# Nanobody design review: DEBR0S3_03488g1_1

The target is DEBR0S3_03488g1_1 from Brettanomyces, possibly a single domain of it.

Target sequence: MLFLAPIHVIIYGFDLGSSSFHSFVASIAALKTLKRRDFGNFQHKVFPYQFLTQTIAPGLLALTAPYTLTPVGVSLLATSSIGGLLNLLWARPKCDEIKRKRNFIIDNVYGGDDDKGMESDDCKPLNKEFMKYHRWSLFFNMASIVSITAYSWVLSNGFLSLRK

Starting nanobody, numbered sequentially along the chain: EVQLAESGGGLVEPGGSLRLSCAASGRIFFVNKMGWGRQAPGKQRELVATISHDGDINYVDSVKGRFTISRDNAKNTVYLQMNSLKPEDTAVYYCNAEYASLFYPFEYSWGQGTQVTVSS

In silico complex, binder last:
């Protein structure tokens, strides 16, 4: 049981650290330095790993907790995992599908002219649909990050209870 | 929502000069690219010049050497210096921005337009 305590902390640190860093630091840096397609390609390569981590790590935290999980603790881990899962299997794949369709139109109808294609009547409905799923993806990601951040209180209290 | 406020249009003789400006305001996290498009009567709107926040500049071939685009990143303002104007440059000139808001990484907006007329 106490052998699992370092593993629990490592899993927690990786989940919170990787998701927060990518969401608040790497994504902003990429937005400011990359063109639209390169930004999209970057996020396409990285987000699956973040969302997989957000989906699986809460389960691993539950399995490695060296203390008894409270109902609040279970709820926070479940909320975080569900947010990751909905992003991994639904919201983010929908965003990626729409980006692929837009890129196909730009390349084959507008000669690769990103500026002309993105403003076209062919791409406008896709842009609206992308904004819908992107909003859901942000919500799920933020719900996951907020829930796992709040879990820090459960983790702290759980470890302190072991010292009595 | 972003608002684009254009100014500087008018009537000028061939060979003359005009300076357009456009300021972006509203709920903006980051403005990636600004630019100018134009629409002549009976024609489709075409991009004329663009400038990214990094200073990457593109011009349509018909204006290269005559038009100069610049931007002030602190003011989210773009300028188009138009020299050696020709009658074929007559059009409504629209300011354009590609920007990030809190919830959307790439949104696109156009201004209301300012008329540029080149005739003797």

All structures and outcomes here were computed by a structure prediction model, and binding was never measured.

## Step 1: S101T and Y104T

With S101T and Y104T in the binder's CDR3, predicted affinity rose, and this variant became the running best. Position 101 had no stable target contact before or after. Y104 had rested against the target's M131 and hydrogen-bonded to its R135, whereas the smaller threonine kept only the M131 contact. Elsewhere, the binder's P105 reached target F130, and the backbone of its S109 gained a hydrogen bond to target E119. The loop may have settled more closely against the surface, though neither replacement can be credited alone.

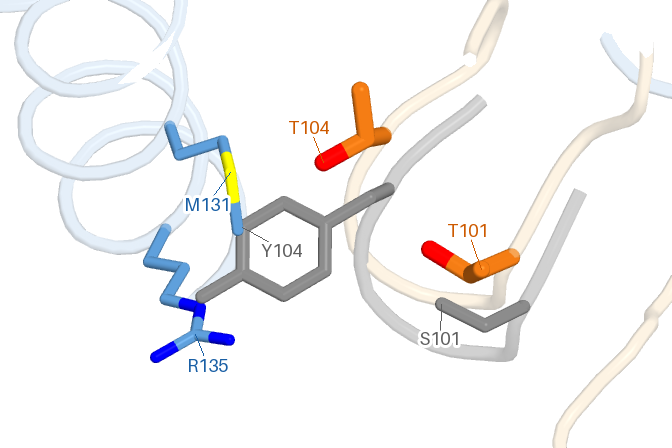
Y104T and S101T are shown with target M131 and R135, with old side chains in gray, new ones in orange and target residues in blue. Throughout, dashed lines are the polar contacts of just the one model drawn; only those that persist from model to model count as bonds in the text.

## Step 2: F29I and F103L

The pair F29I in CDR1 and F103L in CDR3 scored below the running best. F29 had lain against the target's I28 and L31, but isoleucine made no lasting contact. At binder position 103, leucine preserved the backbone hydrogen bond to target H134 while giving up the ring's contacts with R135 and L138. The binder's S109 also lost its hydrogen bond. Both replacements removed nonpolar contact, and this step could not separate their effects.

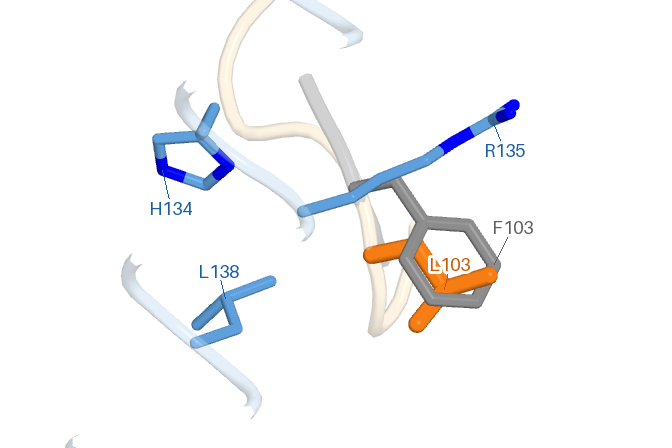
F103L is shown beside target H134, R135 and L138.

## Step 3: S109Q

S109Q in CDR3 left predicted affinity about level and was not retained. Serine had hydrogen-bonded through its backbone to the target's E119, which glutamine only grazed. That bond therefore seemed to contribute little.

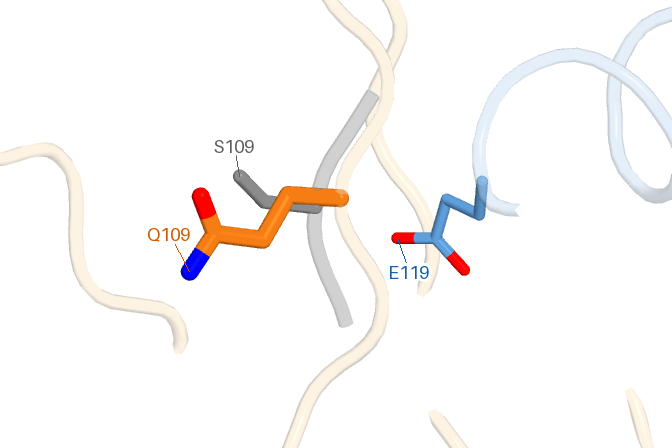
S109Q is shown with target E119.

## Step 4: F106W

Predicted affinity fell sharply with F106W in CDR3. Phenylalanine had sat against the target's L31, R36 and F39. Tryptophan kept all of these and added K35, while the binder's S109 lost its bond to E119. The contacts did not explain so large a drop, although the bulkier double ring may have strained the fit.

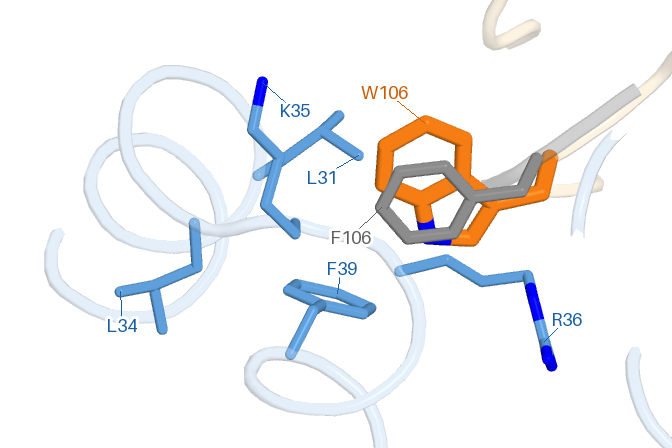
F106W is shown among target L31, L34, K35, R36 and F39.

## Step 5: P105G

P105G, also in CDR3, was far inferior by the score. Proline had nestled against the target's F39, F130 and H134, and with glycine the model could not place the binder reliably. Proline offers a nonpolar ring and restricts the backbone, so glycine probably cost both contact surface and loop shape.

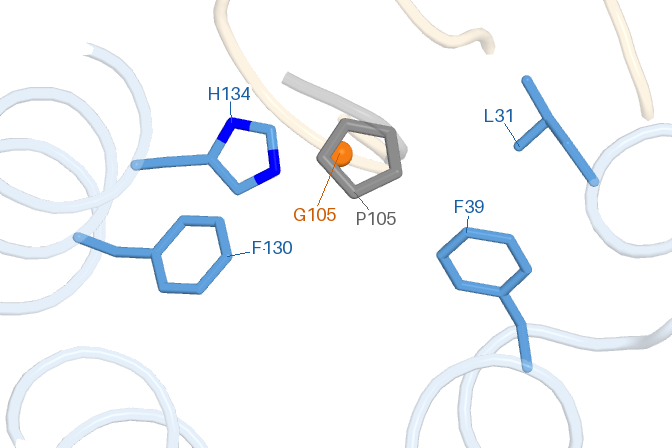
The P105G variant is laid onto the earlier design's pose, with target L31, F39, F130 and H134.

## Step 6: K33H and Y108H

Combining K33H in CDR1 with Y108H in CDR3 lowered predicted affinity. K33 had formed a salt bridge with the target's D115, which the shorter, mostly neutral histidine scarcely reached. H108 retained tyrosine's contacts with target M118 and E119 and also touched and hydrogen-bonded to D115. The binder's P105 lost F130, and its S109 lost the bond to E119. The missing charge pair was a plausible cause, but either replacement could have contributed.

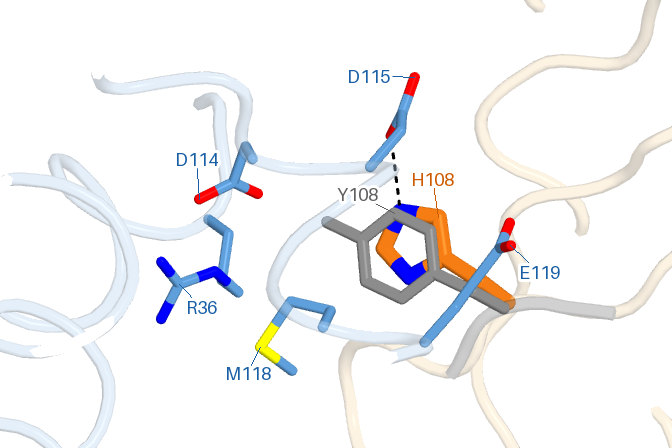
Y108H is shown with target R36, D114, D115, M118 and E119.

## Step 7: N96Y and F106Y

N96Y and F106Y in CDR3 scored about even with the running best, which stayed in place. Y96 hydrogen-bonded to the target's D115, which asparagine had only brushed, and Y106 kept phenylalanine's contacts with target L31, R36 and F39. The binder's S109 bond disappeared. Position 106 appeared to accept an added hydroxyl, unless opposing effects cancelled.

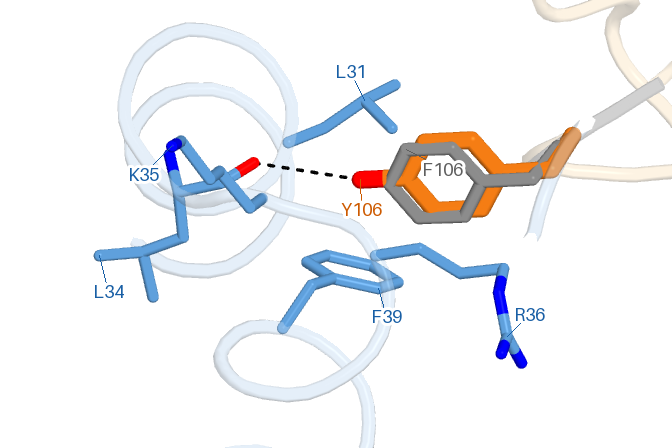
F106Y is shown with target L31, L34, K35, R36 and F39.

## Step 8: F29M and F30R

Introducing F29M and F30R into CDR1 brought a large fall in predicted affinity. F29 had covered the target's I28 and L31, and F30 had leaned on its K32. The variant had no dependable binding arrangement. Flexible methionine may have been a poor substitute for a flat ring, and arginine may have been repelled by the target's lysine, but their shares could not be distinguished.

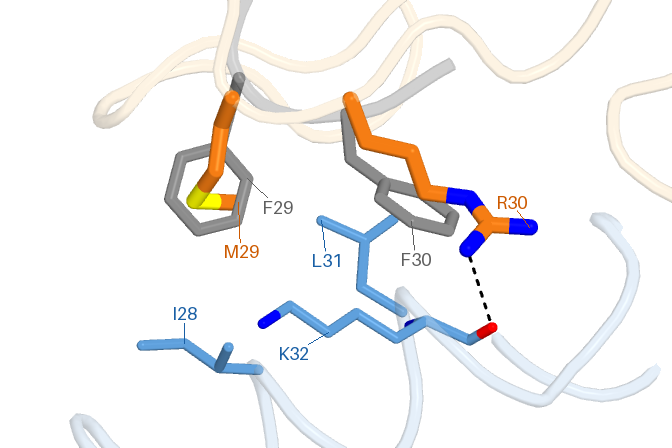
F30R and F29M are shown with target I28, L31 and K32.

## Step 9: A100L

A100L in CDR3 scored far below the running best. Alanine's methyl group had touched the target's L31, and with leucine the placement of the binder became uncertain. The binder's F29 and F106 also converged on L31, so there was probably too little room for a larger side chain, even a hydrophobic one.

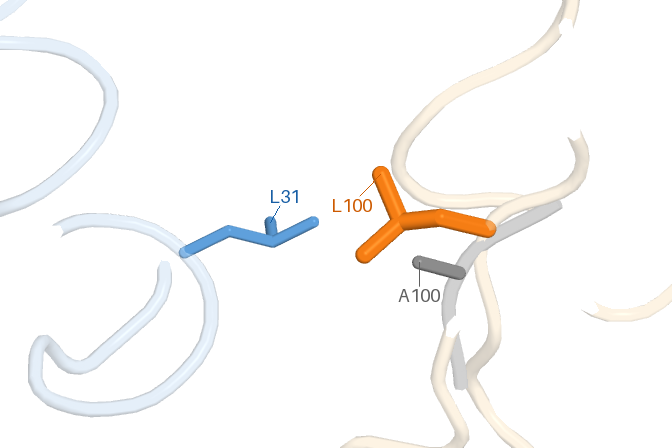
A100L is shown next to target L31.

## Step 10: F106L and Y108F

Predicted affinity dropped steeply when F106L and Y108F were made together in CDR3. F106 had contacted the target's L31, R36 and F39, and Y108 its M118 and E119. The model found no convincing pose for the variant. Losing the flat ring at 106, the hydroxyl near an acidic patch at 108, or both could have been responsible.

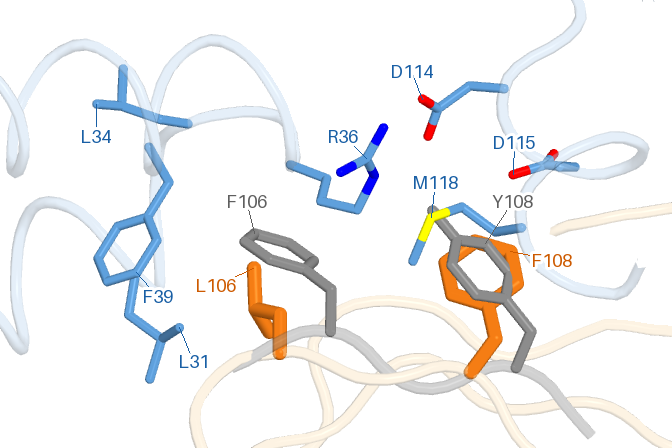
F106L and Y108F are shown with target L31, R36, F39, D114, D115 and M118.

## Step 11: F106H

F106H made no appreciable difference to predicted affinity, and phenylalanine was kept. Histidine stayed against the target's R36 and F39 but lost L31. Together with the tyrosine variant, this suggested that a single flat ring mattered more here than hydrophobicity alone, since such rings can lie against both arginine and phenylalanine.

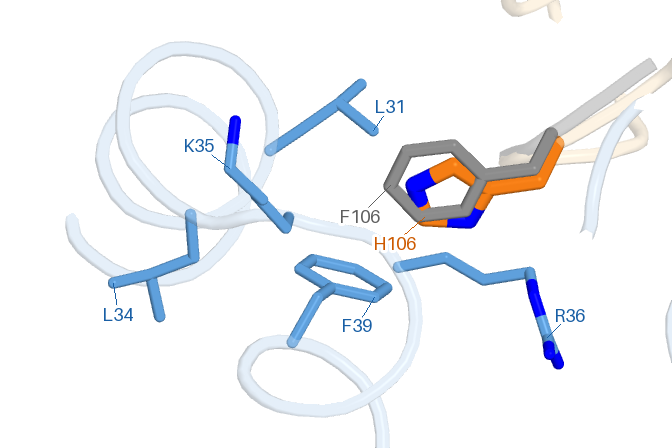
F106H is shown with target L31, L34, K35, R36 and F39.

## Step 12: N32L

N32L in CDR1 was on a par with the running best by the score and was not carried forward. Leucine made firm contact with the target's L31, which asparagine had only skimmed. However, the binder's P105 lost target F130 and its S109 lost the bond to E119, so a local gain may have been offset in CDR3.

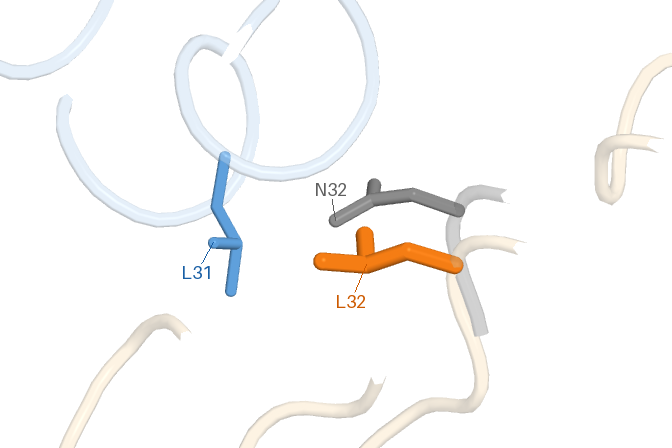
N32L is shown beside target L31.

## Step 13: F30L and Y108H

F30L in CDR1 together with Y108H in CDR3 proved inferior by the score. L30 kept phenylalanine's contact with the target's K32 and added L31. H108 held the same target partners as tyrosine, M118 and E119, and the binder's S109 bond was lost. These contacts offered no clear explanation. Y108H had now appeared in two lower-scoring pairs, which cast suspicion on it without isolating it.

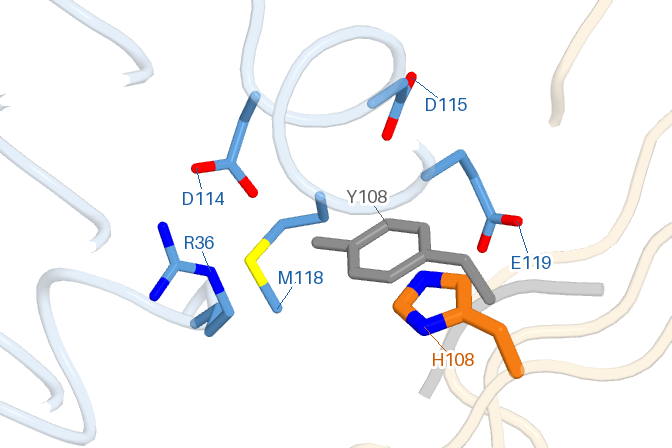
Y108H is shown near target R36, D114, D115, M118 and E119.

## Step 14: K33N

With K33N alone, predicted affinity fell. The CDR1 lysine's salt bridge to target D115 vanished, and the short, neutral asparagine found no consistent partner. This agreed with step 6 and supported the inference that position 33 needed a positive charge with enough reach.

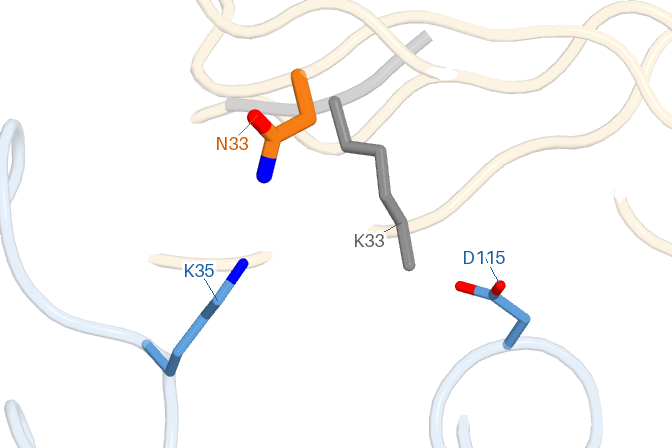
K33N is shown with target K35 and D115.

## Step 15: F106D

F106D scored far below the running best. The ring's contacts with target L31, R36 and F39 gave way to a complex that could not be modelled with confidence. Although the target's K35 and R36 might attract a carboxylate, aspartate offered no aromatic face and would probably be costly to bury beside leucine and phenylalanine.

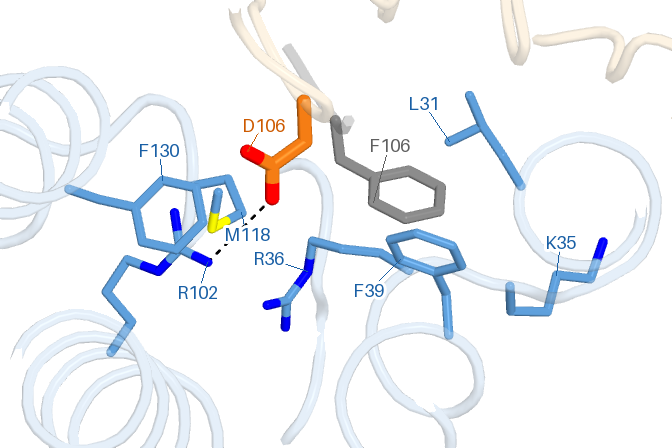
F106D is shown with target L31, K35, R36, F39, M118 and F130.

## Step 16: N32H

N32H in CDR1 raised predicted affinity and became the running best. Histidine turned asparagine's marginal contact with target L31 into a close one. Leucine had done that too, without benefit, but histidine cost no contacts elsewhere. Its flat, partly polar ring may have filled the space without disturbing CDR3.

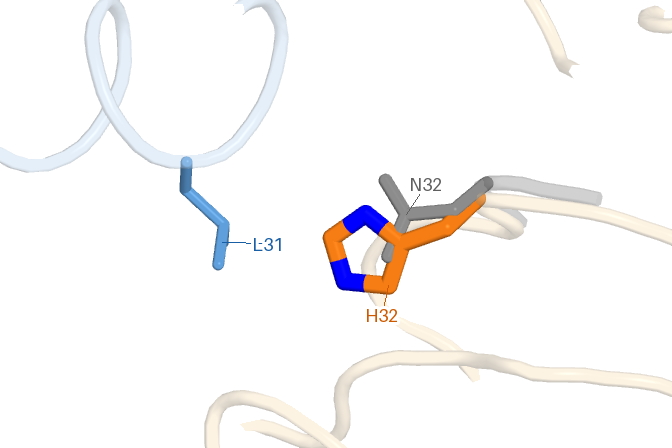
N32H is shown beside target L31.

## Step 17: F103L

F103L alone scored about the same as the running best and was not adopted. Leucine again kept the backbone hydrogen bond to target H134 and lost the contacts with R135 and L138. The binder's E98 also no longer sat close to the like-charged target D114, which may have compensated. This pointed to F29I as the likelier cause of the fall in step 2, although that variant lacked N32H.

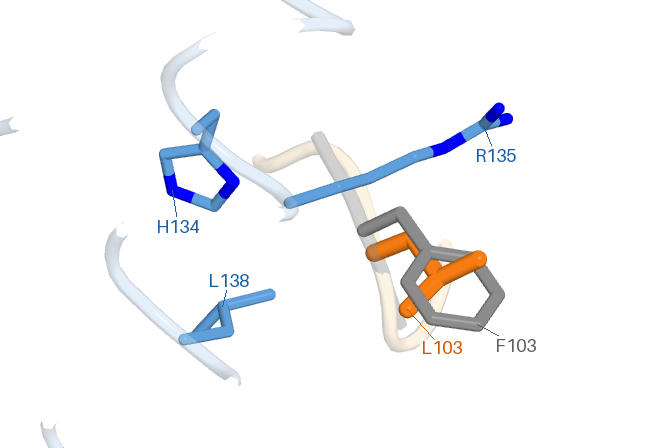
F103L is shown with target H134, R135 and L138.

## The resulting design

The overall best came from step 16 and carried N32H, S101T and Y104T. It scored far above the starting nanobody, and its interface was predicted with moderate confidence.

Final sequence: EVQLAESGGGLVEPGGSLRLSCAASGRIFFVHKMGWGRQAPGKQRELVATISHDGDINYVDSVKGRFTISRDNAKNTVYLQMNSLKPEDTAVYYCNAEYATLFTPFEYSWGQGTQVTVSS

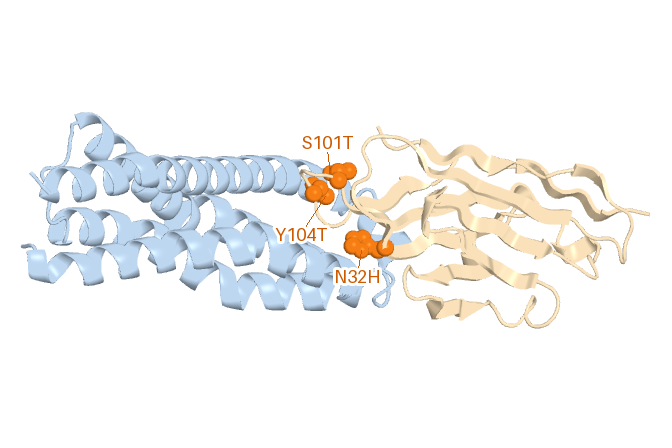
The whole final complex is shown with the target in pale blue, the binder in pale orange and the side chains that differ from the start as orange spheres.

## What the predictions favor

The modelled interface centered on the binder's P105 and F106. Proline suited the patch formed by target F39, F130 and H134, where glycine failed. Position 106, against target L31, K35, R36 and F39, favored a single aromatic ring: phenylalanine, histidine or apparently tyrosine. Tryptophan and aspartate fared very poorly, as did leucine when paired with Y108F.

Around target I28, L31 and K32, the predictions favored small alanine at binder position 100 and histidine at 32. They also supported keeping F29 and F30, though these were only changed in pairs. On the acidic side, they favored the binder's K33 opposite target D115, and more tentatively its Y108 against target D114, M118 and E119. The binder's framework W110 also touched E119 but was never varied.

Threonines at binder positions 101 and 104 were favored as a pair, while 103 and 109 each tolerated a replacement. The like charges of binder E98 and target D114 remained an untested opportunity. Overall, the predictions argued against loosening the loop at 105, crowding 100 or 106, removing the charge at 33, and treating an added contact as an improvement in itself.